Mutating a nanobody against a bacterial nucleotidyl transferase domain protein

The target was a bacterial polymerase nucleotidyl transferase domain-containing protein: MSAVPTLESEAIAKLCRAHGVSRLVIFGSAVRGDWDPATSDLDFLVEFHPSTPSLFGAYFNLKDGLEQLLGSPVDLVMARAMENPYFADSVAENSRVMYAA

The starting nanobody, numbered sequentially along its chain, was: EVQLVESGGGLVQPGGSLTLSCAASGFTFSSYIMAWYRQAPGKKRELVAGIFRGGETDYMDSVKGRFTISRDNAKNSVYLQMNSLRAEDTAVYYCARDNKREPGDDERRFSWGQGTLVTVSS

Backbone model:
């Protein structure tokens, strides 16, 4: 069992709706089961709706909100990083969708 | 030691252009979100433009279409091209780097350069 903090999916969904998120995916050590709360970030891939009016605001408010909800540091990765197909394949093998609009 | 050194500020007439540069050192530049902020006398420092690690950009509404942020990871530099300048663009412009793990207001979230003054006046 992963030591990843567990939160109700509705709390994450409310946060995503508040900040214009279209898709939020957890990946990396939290999915593999080797996440260490003392040393690991929680890794998320995020996509925002194209209509999001302030991308900087949405990004940092979401990051702050996730850290508050989960009690752990968060590394929030924008979807453009997935343009590398080898990285995208690796993420797909070790990921779980947390929110989709 | 993190260092951010802005340059390119000056006096320009309304409708003119300037290019601001920020030379960065002391950290792995390509791994950080970078931004330009500005502060006019008596006002809070405000976001002008930001650029994410993957190149996605954000702009405040009043500068959209006039300003362009860009980064050159090989030169450890971020730029702000400012066109169609207006009197309300007069401010000290600051280069900023995201501190990662520093939640809260922008002043604690970012590391700051010393600033470069832009004056738009006829």
């Amino acid at each position: 069992m992963s030591a990843v903090p567990t939160l109700e999916s509705e709390a994450i969904a409310k946060l995503c709706r508040a900040h214009g998120v279209s898709r939020l995916v957890i990946f990396g050590s939290a999915v593999r089961g080797d996440w260490d709360p003392a040393t690991s970030d929680l890794d998320f891939l995020v996509e925002f709706h194209p209509s999001t009016p302030s991308l900087f605001g949405a990004y940092f408010n979401l990051k702050d909100g996730l850290e508050q909800l989960l009690g752990s540091p968060v590394d929030l990765v924008m979807a453009r990083a997935m343009e590398n197909p080898y990285f995208a394949d690796s993420v797909a093998e070790n990921s779980r969708v947390m929110y989709a609009a | 030691e993190v260092q951010l050194v802005e340059s390119g500020g000056g006096l320009v007439q309304p409708g003119g252009s300037l290019t601001l540069s920020c030379a960065a050192s002391g950290f792995t530049f390509s791994s950080y979100i970078m931004a330009w902020y500005r502060q006019a006398p008596g006002k809070k420092r405000e976001l002008v433009a930001g650029i994410f690690r993957g190149g996605e950009t954000d702009y405040m509404d009043s500068v959209k279409g006039r300003f362009t942020i860009s980064r050159d990871n090989a030169k450890n530099s971020v730029y702000l091209q400012m066109n169609s300048l207006r009197a309300e663009d007069t401010a000290v412009y600051y280069c900023a780097r995201d501190n990662k793990r520093e939640p809260g207001d922008d002043e604690r979230r970012f590391s700051w350069g010393q600033g470069t003054l832009v004056t738009v006046s006829s």

All structures here were computed, and every verdict on binding was a prediction from a modeled interface rather than a measurement.

1. We begin in the nanobody's CDR2, with D58W. Asp58 lay against the target's Ser54, Leu55 and Phe56, and hydrogen-bonded to the backbone of Leu55 and Phe56. Predicted affinity fell sharply, and the candidate could not be placed reliably on the target. Tryptophan probably did not fit, and it could not accept hydrogen bonds as aspartate had. The starting sequence remained the working design.

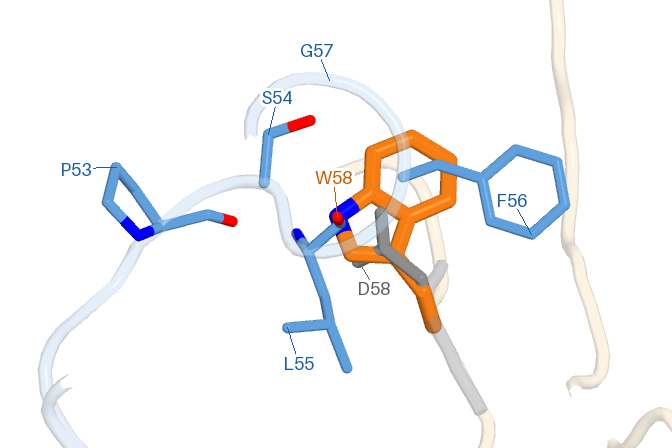
D58W, overlaid on the earlier pose, with the old side chain gray, the new one orange and target residues Pro53 to Gly57 blue. In every panel, a dashed line is a polar contact in that particular model; some don't hold up in repeat predictions, and the text doesn't count them.

2. Over in CDR3 came R109M. Arg109 rested on the target's Phe60 and formed a salt bridge with its Asp64. This candidate was a poorer predicted binder. Methionine made no lasting contact with the target, which suggested that a long, uncharged side chain could not stand in for arginine.

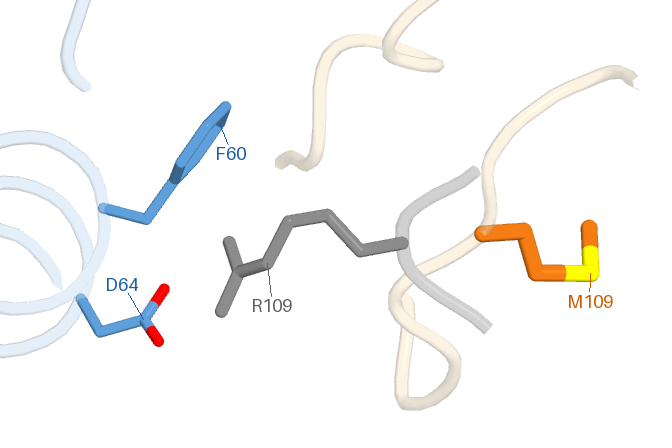
R109M beside target Phe60 and Asp64.

3. R109S replaced the same arginine, the partner of target Phe60 and Asp64, with a small polar residue. It was predicted to diminish binding. Serine had no stable partner, and the nanobody's Phe110 left Phe60. Elsewhere, its Arg108 reached Phe60 and its Arg101 formed a salt bridge with target Glu67, but these apparently did not cover the loss.

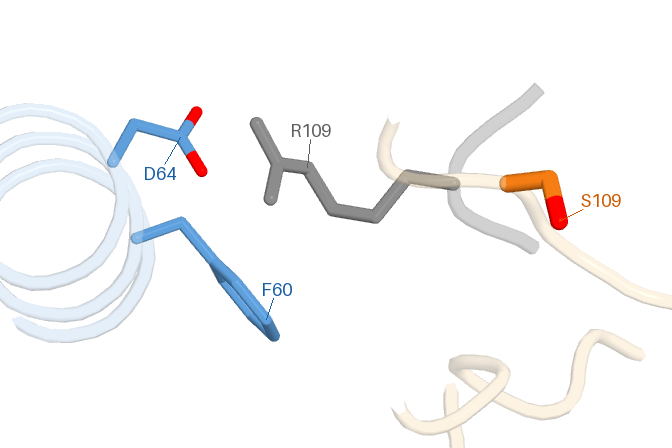
R109S beside target Phe60 and Asp64.

4. The next candidate combined I33G and F52Y. Ile33, in CDR1, touched the target's Phe56, Tyr59 and Phe60, while Phe52, in CDR2, touched its Leu55, Phe56, Tyr59 and Met78. The pair was predicted to be severely damaging, and no dependable complex emerged. Glycine may have left a cavity, or the tyrosine hydroxyl may have intruded on a nonpolar patch, but the effects could not be separated.

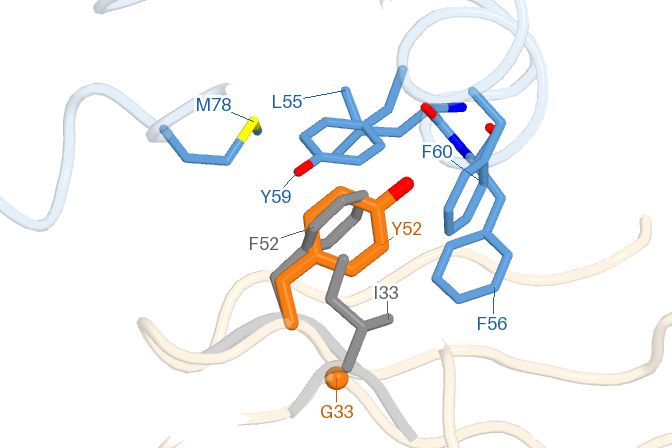
I33G and F52Y, overlaid on the earlier pose, with target Leu55, Phe56, Tyr59, Phe60 and Met78.

5. R53W changed the CDR2 arginine that formed a salt bridge with target Asp75. Predicted affinity was lower. The tryptophan settled against the target's Tyr59 and Val77, and the backbone of nanobody Lys100 gained a hydrogen bond to target Lys63. The charge pair seemed to be worth more than these new contacts.

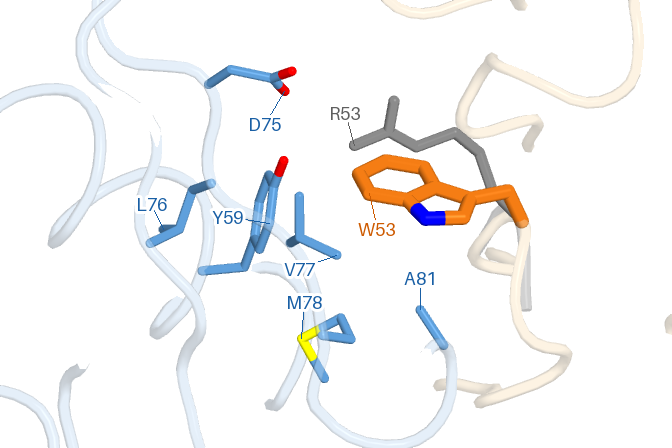
R53W among target residues including Tyr59, Asp75 and Val77.

6. G50F put an aromatic ring on a CDR2 glycine that only grazed target Phe56. The result was a far poorer predicted binder, with an uncertain position on the target. There was probably too little room for a ring so close to Phe56.

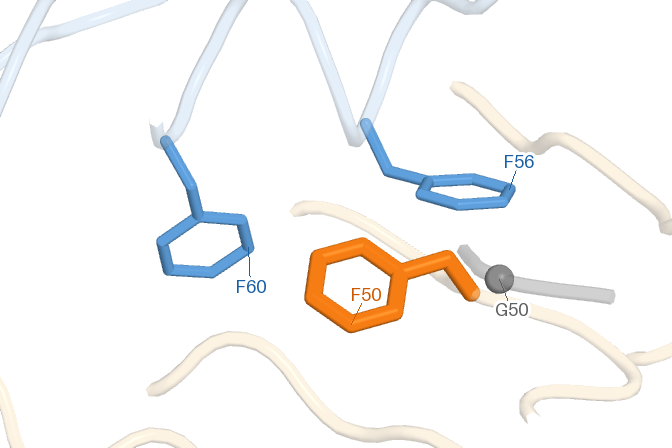
G50F near target Phe56 and Phe60.

7. G54P altered another CDR2 glycine, whose backbone hydrogen-bonded to target Arg80. The mutation was predicted to diminish binding greatly, and it gave no trustworthy arrangement of the two proteins. Proline's ring restricts the backbone and may have forced this loop out of shape.

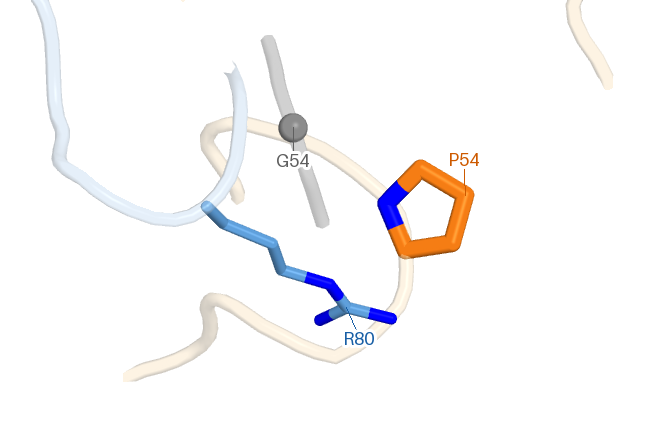
G54P, overlaid on the earlier pose, with target Arg80.

8. Back in CDR1, I33Y enlarged the residue nestled among the target's Phe56, Tyr59 and Phe60. Predicted affinity fell steeply. The modeled complex was too uncertain to read contacts from, but tyrosine was plausibly too large for the space that isoleucine had filled.

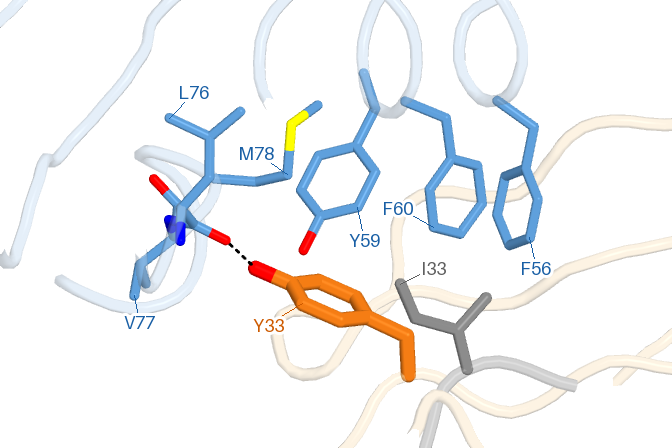
I33Y among target residues including Phe56, Tyr59 and Phe60.

9. R101V shortened a CDR3 residue that made a salt bridge with target Asp41. It was predicted to be tolerated, with binding about unchanged. Valine found no consistent partner, so this salt bridge apparently added little, perhaps because water competed for the charges. The working design kept Arg101.

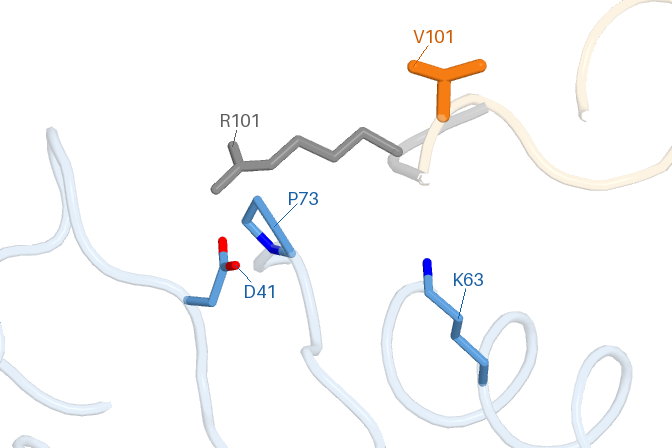
R101V with target Asp41, Lys63 and Pro73.

10. D58L returned to the aspartate that hydrogen-bonded to the backbone of target Leu55 and Phe56. Predicted affinity was much lower, and no reliable binding geometry was found. Leucine is far closer to aspartate in size than tryptophan is, so the missing hydrogen bonds looked like the common problem.

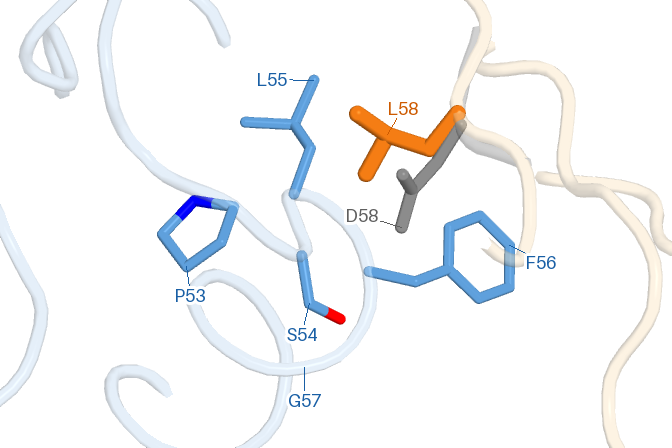
D58L, overlaid on the earlier pose, with target Pro53 to Gly57.

11. P103R replaced a CDR3 proline that just brushed target Asp64. Predicted affinity rose, and this candidate became the working design. Arg103 lay against Asp64, and the backbone of nanobody Lys100 gained a hydrogen bond to target Lys63. The benefit may have come from the closer contact, or from letting the loop settle without proline's constraint.

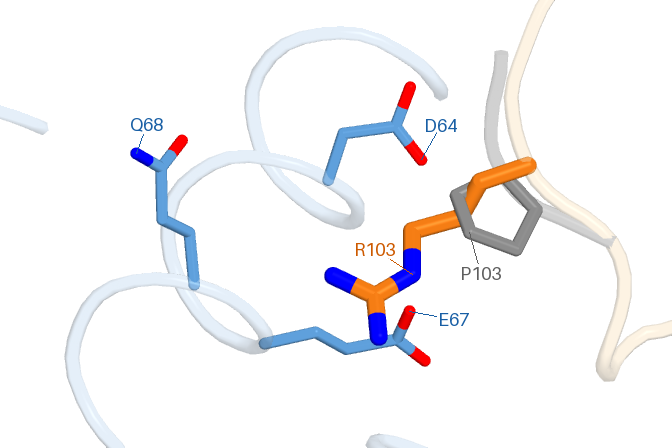
P103R facing target Asp64, Glu67 and Gln68.

12. R103T then exchanged that new arginine, which leaned on target Asp64, for threonine. Predicted affinity stayed about level. Threonine hardly reached Asp64, which suggested that the earlier gain owed more to removing proline than to adding a charge. Arg103 was carried forward.

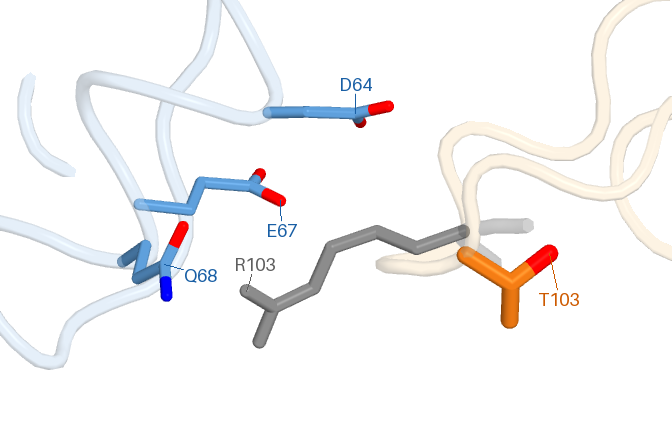
R103T facing target Asp64, Glu67 and Gln68.

13. G50Q gave a flexible, polar side chain to the glycine at the edge of target Phe56. It was predicted to be highly damaging, and the nanobody had no well-defined placement. Since glutamine and phenylalanine fared alike despite their different chemistry, lack of space was the likeliest reason.

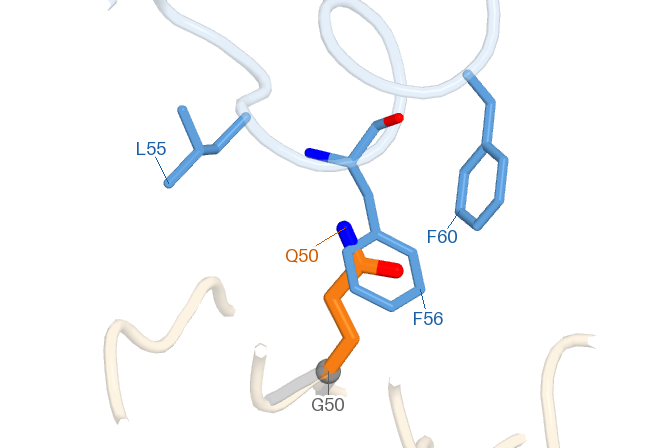
G50Q, overlaid on the earlier pose, with target Leu55, Phe56 and Phe60.

14. D98E and R101Y arrived together in CDR3. Asp98 touched target Phe60, while Arg101 paired with target Asp41 and by now also touched Pro73. The combination was predicted to be advantageous and entered the working design. Tyr101 hydrogen-bonded to Asp41 and lay against both Asp41 and Pro73, whereas Glu98 only skimmed Phe60 in this model. A ring with a hydroxyl may have suited that partly polar surface, but neither mutation was tried alone, so neither could take the credit.

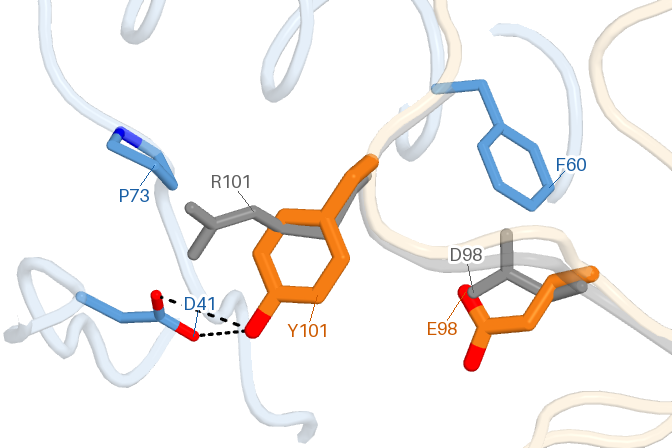
D98E and R101Y with target Asp41, Phe60 and Pro73.

15. G54F revisited the CDR2 glycine whose backbone bonded to target Arg80. This was a better predicted binder, and it became the working design. In place of the hydrogen bond, Phe54 rested against the target's Arg80 and Ala81. The ring probably covered nonpolar surface that glycine could not reach.

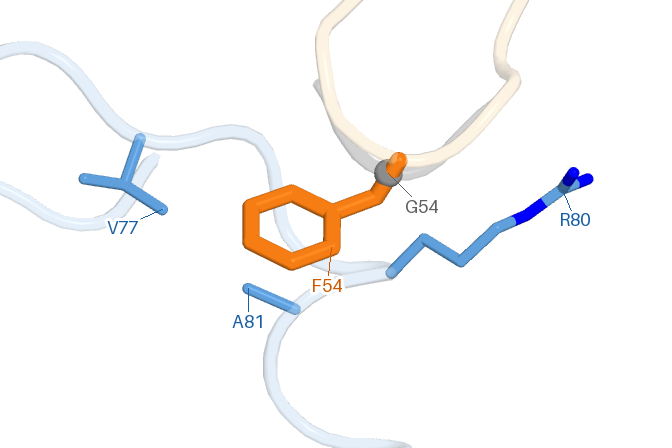
G54F near target Val77, Arg80 and Ala81.

16. F52I was paired with Y101W. Phe52 sat against the target's Leu55, Phe56, Tyr59 and Met78, and Tyr101 against its Asp41 and Pro73, with a hydrogen bond to Asp41. Predicted affinity fell a long way, and neither mutation was kept. Ile52 no longer reached Leu55, while Trp101 kept its neighbors but lost the hydrogen bond. The nanobody's Phe54 also came off target Arg80, and hydrogen bonds from its Glu56 to the Arg80 backbone and from its Lys100 backbone to target Lys63 disappeared. Either mutation, or both, may have shifted the wider interface.

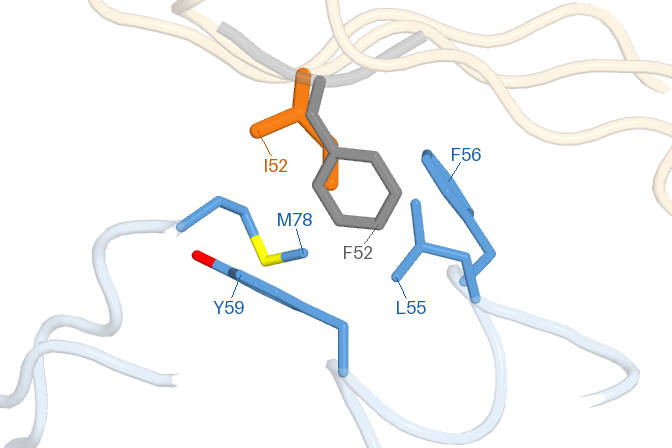
F52I with target Leu55, Phe56, Tyr59 and Met78.

17. F54Y added a hydroxyl to the ring lying on target Arg80 and Ala81. The mutation was predicted to be tolerated, with no clear gain or loss. Tyrosine touched the same residues, so the ring seemed to be what mattered. The working design kept Phe54.

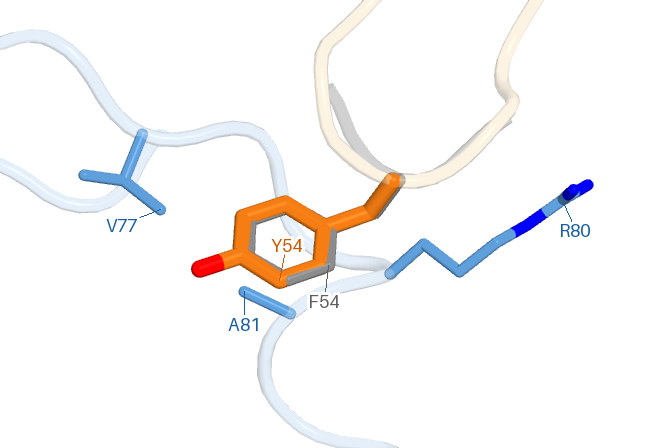
F54Y near target Val77, Arg80 and Ala81.

The best design overall was candidate 15, which carried G54F, D98E, R101Y and P103R. It was a far better predicted binder than the starting nanobody, and its interface was modeled with confidence. Its sequence was: EVQLVESGGGLVQPGGSLTLSCAASGFTFSSYIMAWYRQAPGKKRELVAGIFRFGETDYMDSVKGRFTISRDNAKNSVYLQMNSLRAEDTAVYYCARENKYERGDDERRFSWGQGTLVTVSS

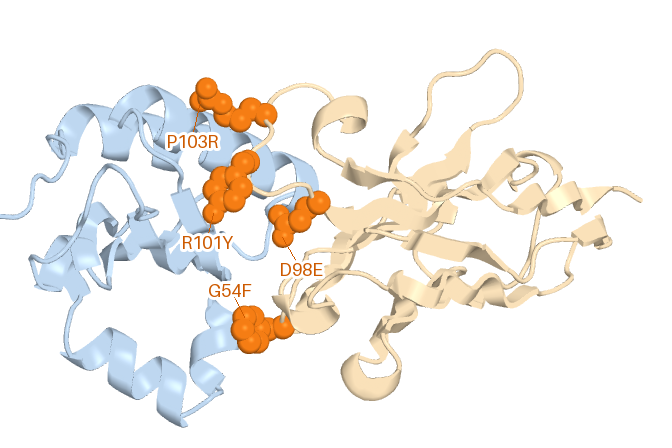
The final complex, with the target pale blue, the nanobody pale orange and the side chains from G54F, D98E, R101Y and P103R as orange spheres.

So what did this target want from a binder? The predictions favored a snug nonpolar surface over the helical patch formed by its Leu55, Phe56, Tyr59 and Phe60, together with nearby Met78. The nanobody supplied that through Ile33, Ala35, Leu47, Phe52 and Phe110, with glycine at position 50 apparently leaving needed room. Around this core they favored particular polar partners: Asp58 for the target backbone at Leu55 and Phe56, Arg53 for target Asp75, and Arg109 for target Asp64 and Phe60.

The predicted gains came around that core. They favored an aromatic ring at nanobody position 54 against target Arg80 and Ala81, and Tyr101 by target Asp41 and Pro73, tested only alongside Glu98. At position 103, arginine or threonine was preferred to proline; arginine formed a salt bridge with target Glu67 in the final model, though threonine did about as well. The predictions argued against bulk at nanobody position 50, tyrosine at 33, proline at 54, hydrophobic replacements at 58, giving up Arg53 or Arg109, and both double mutations that replaced Phe52.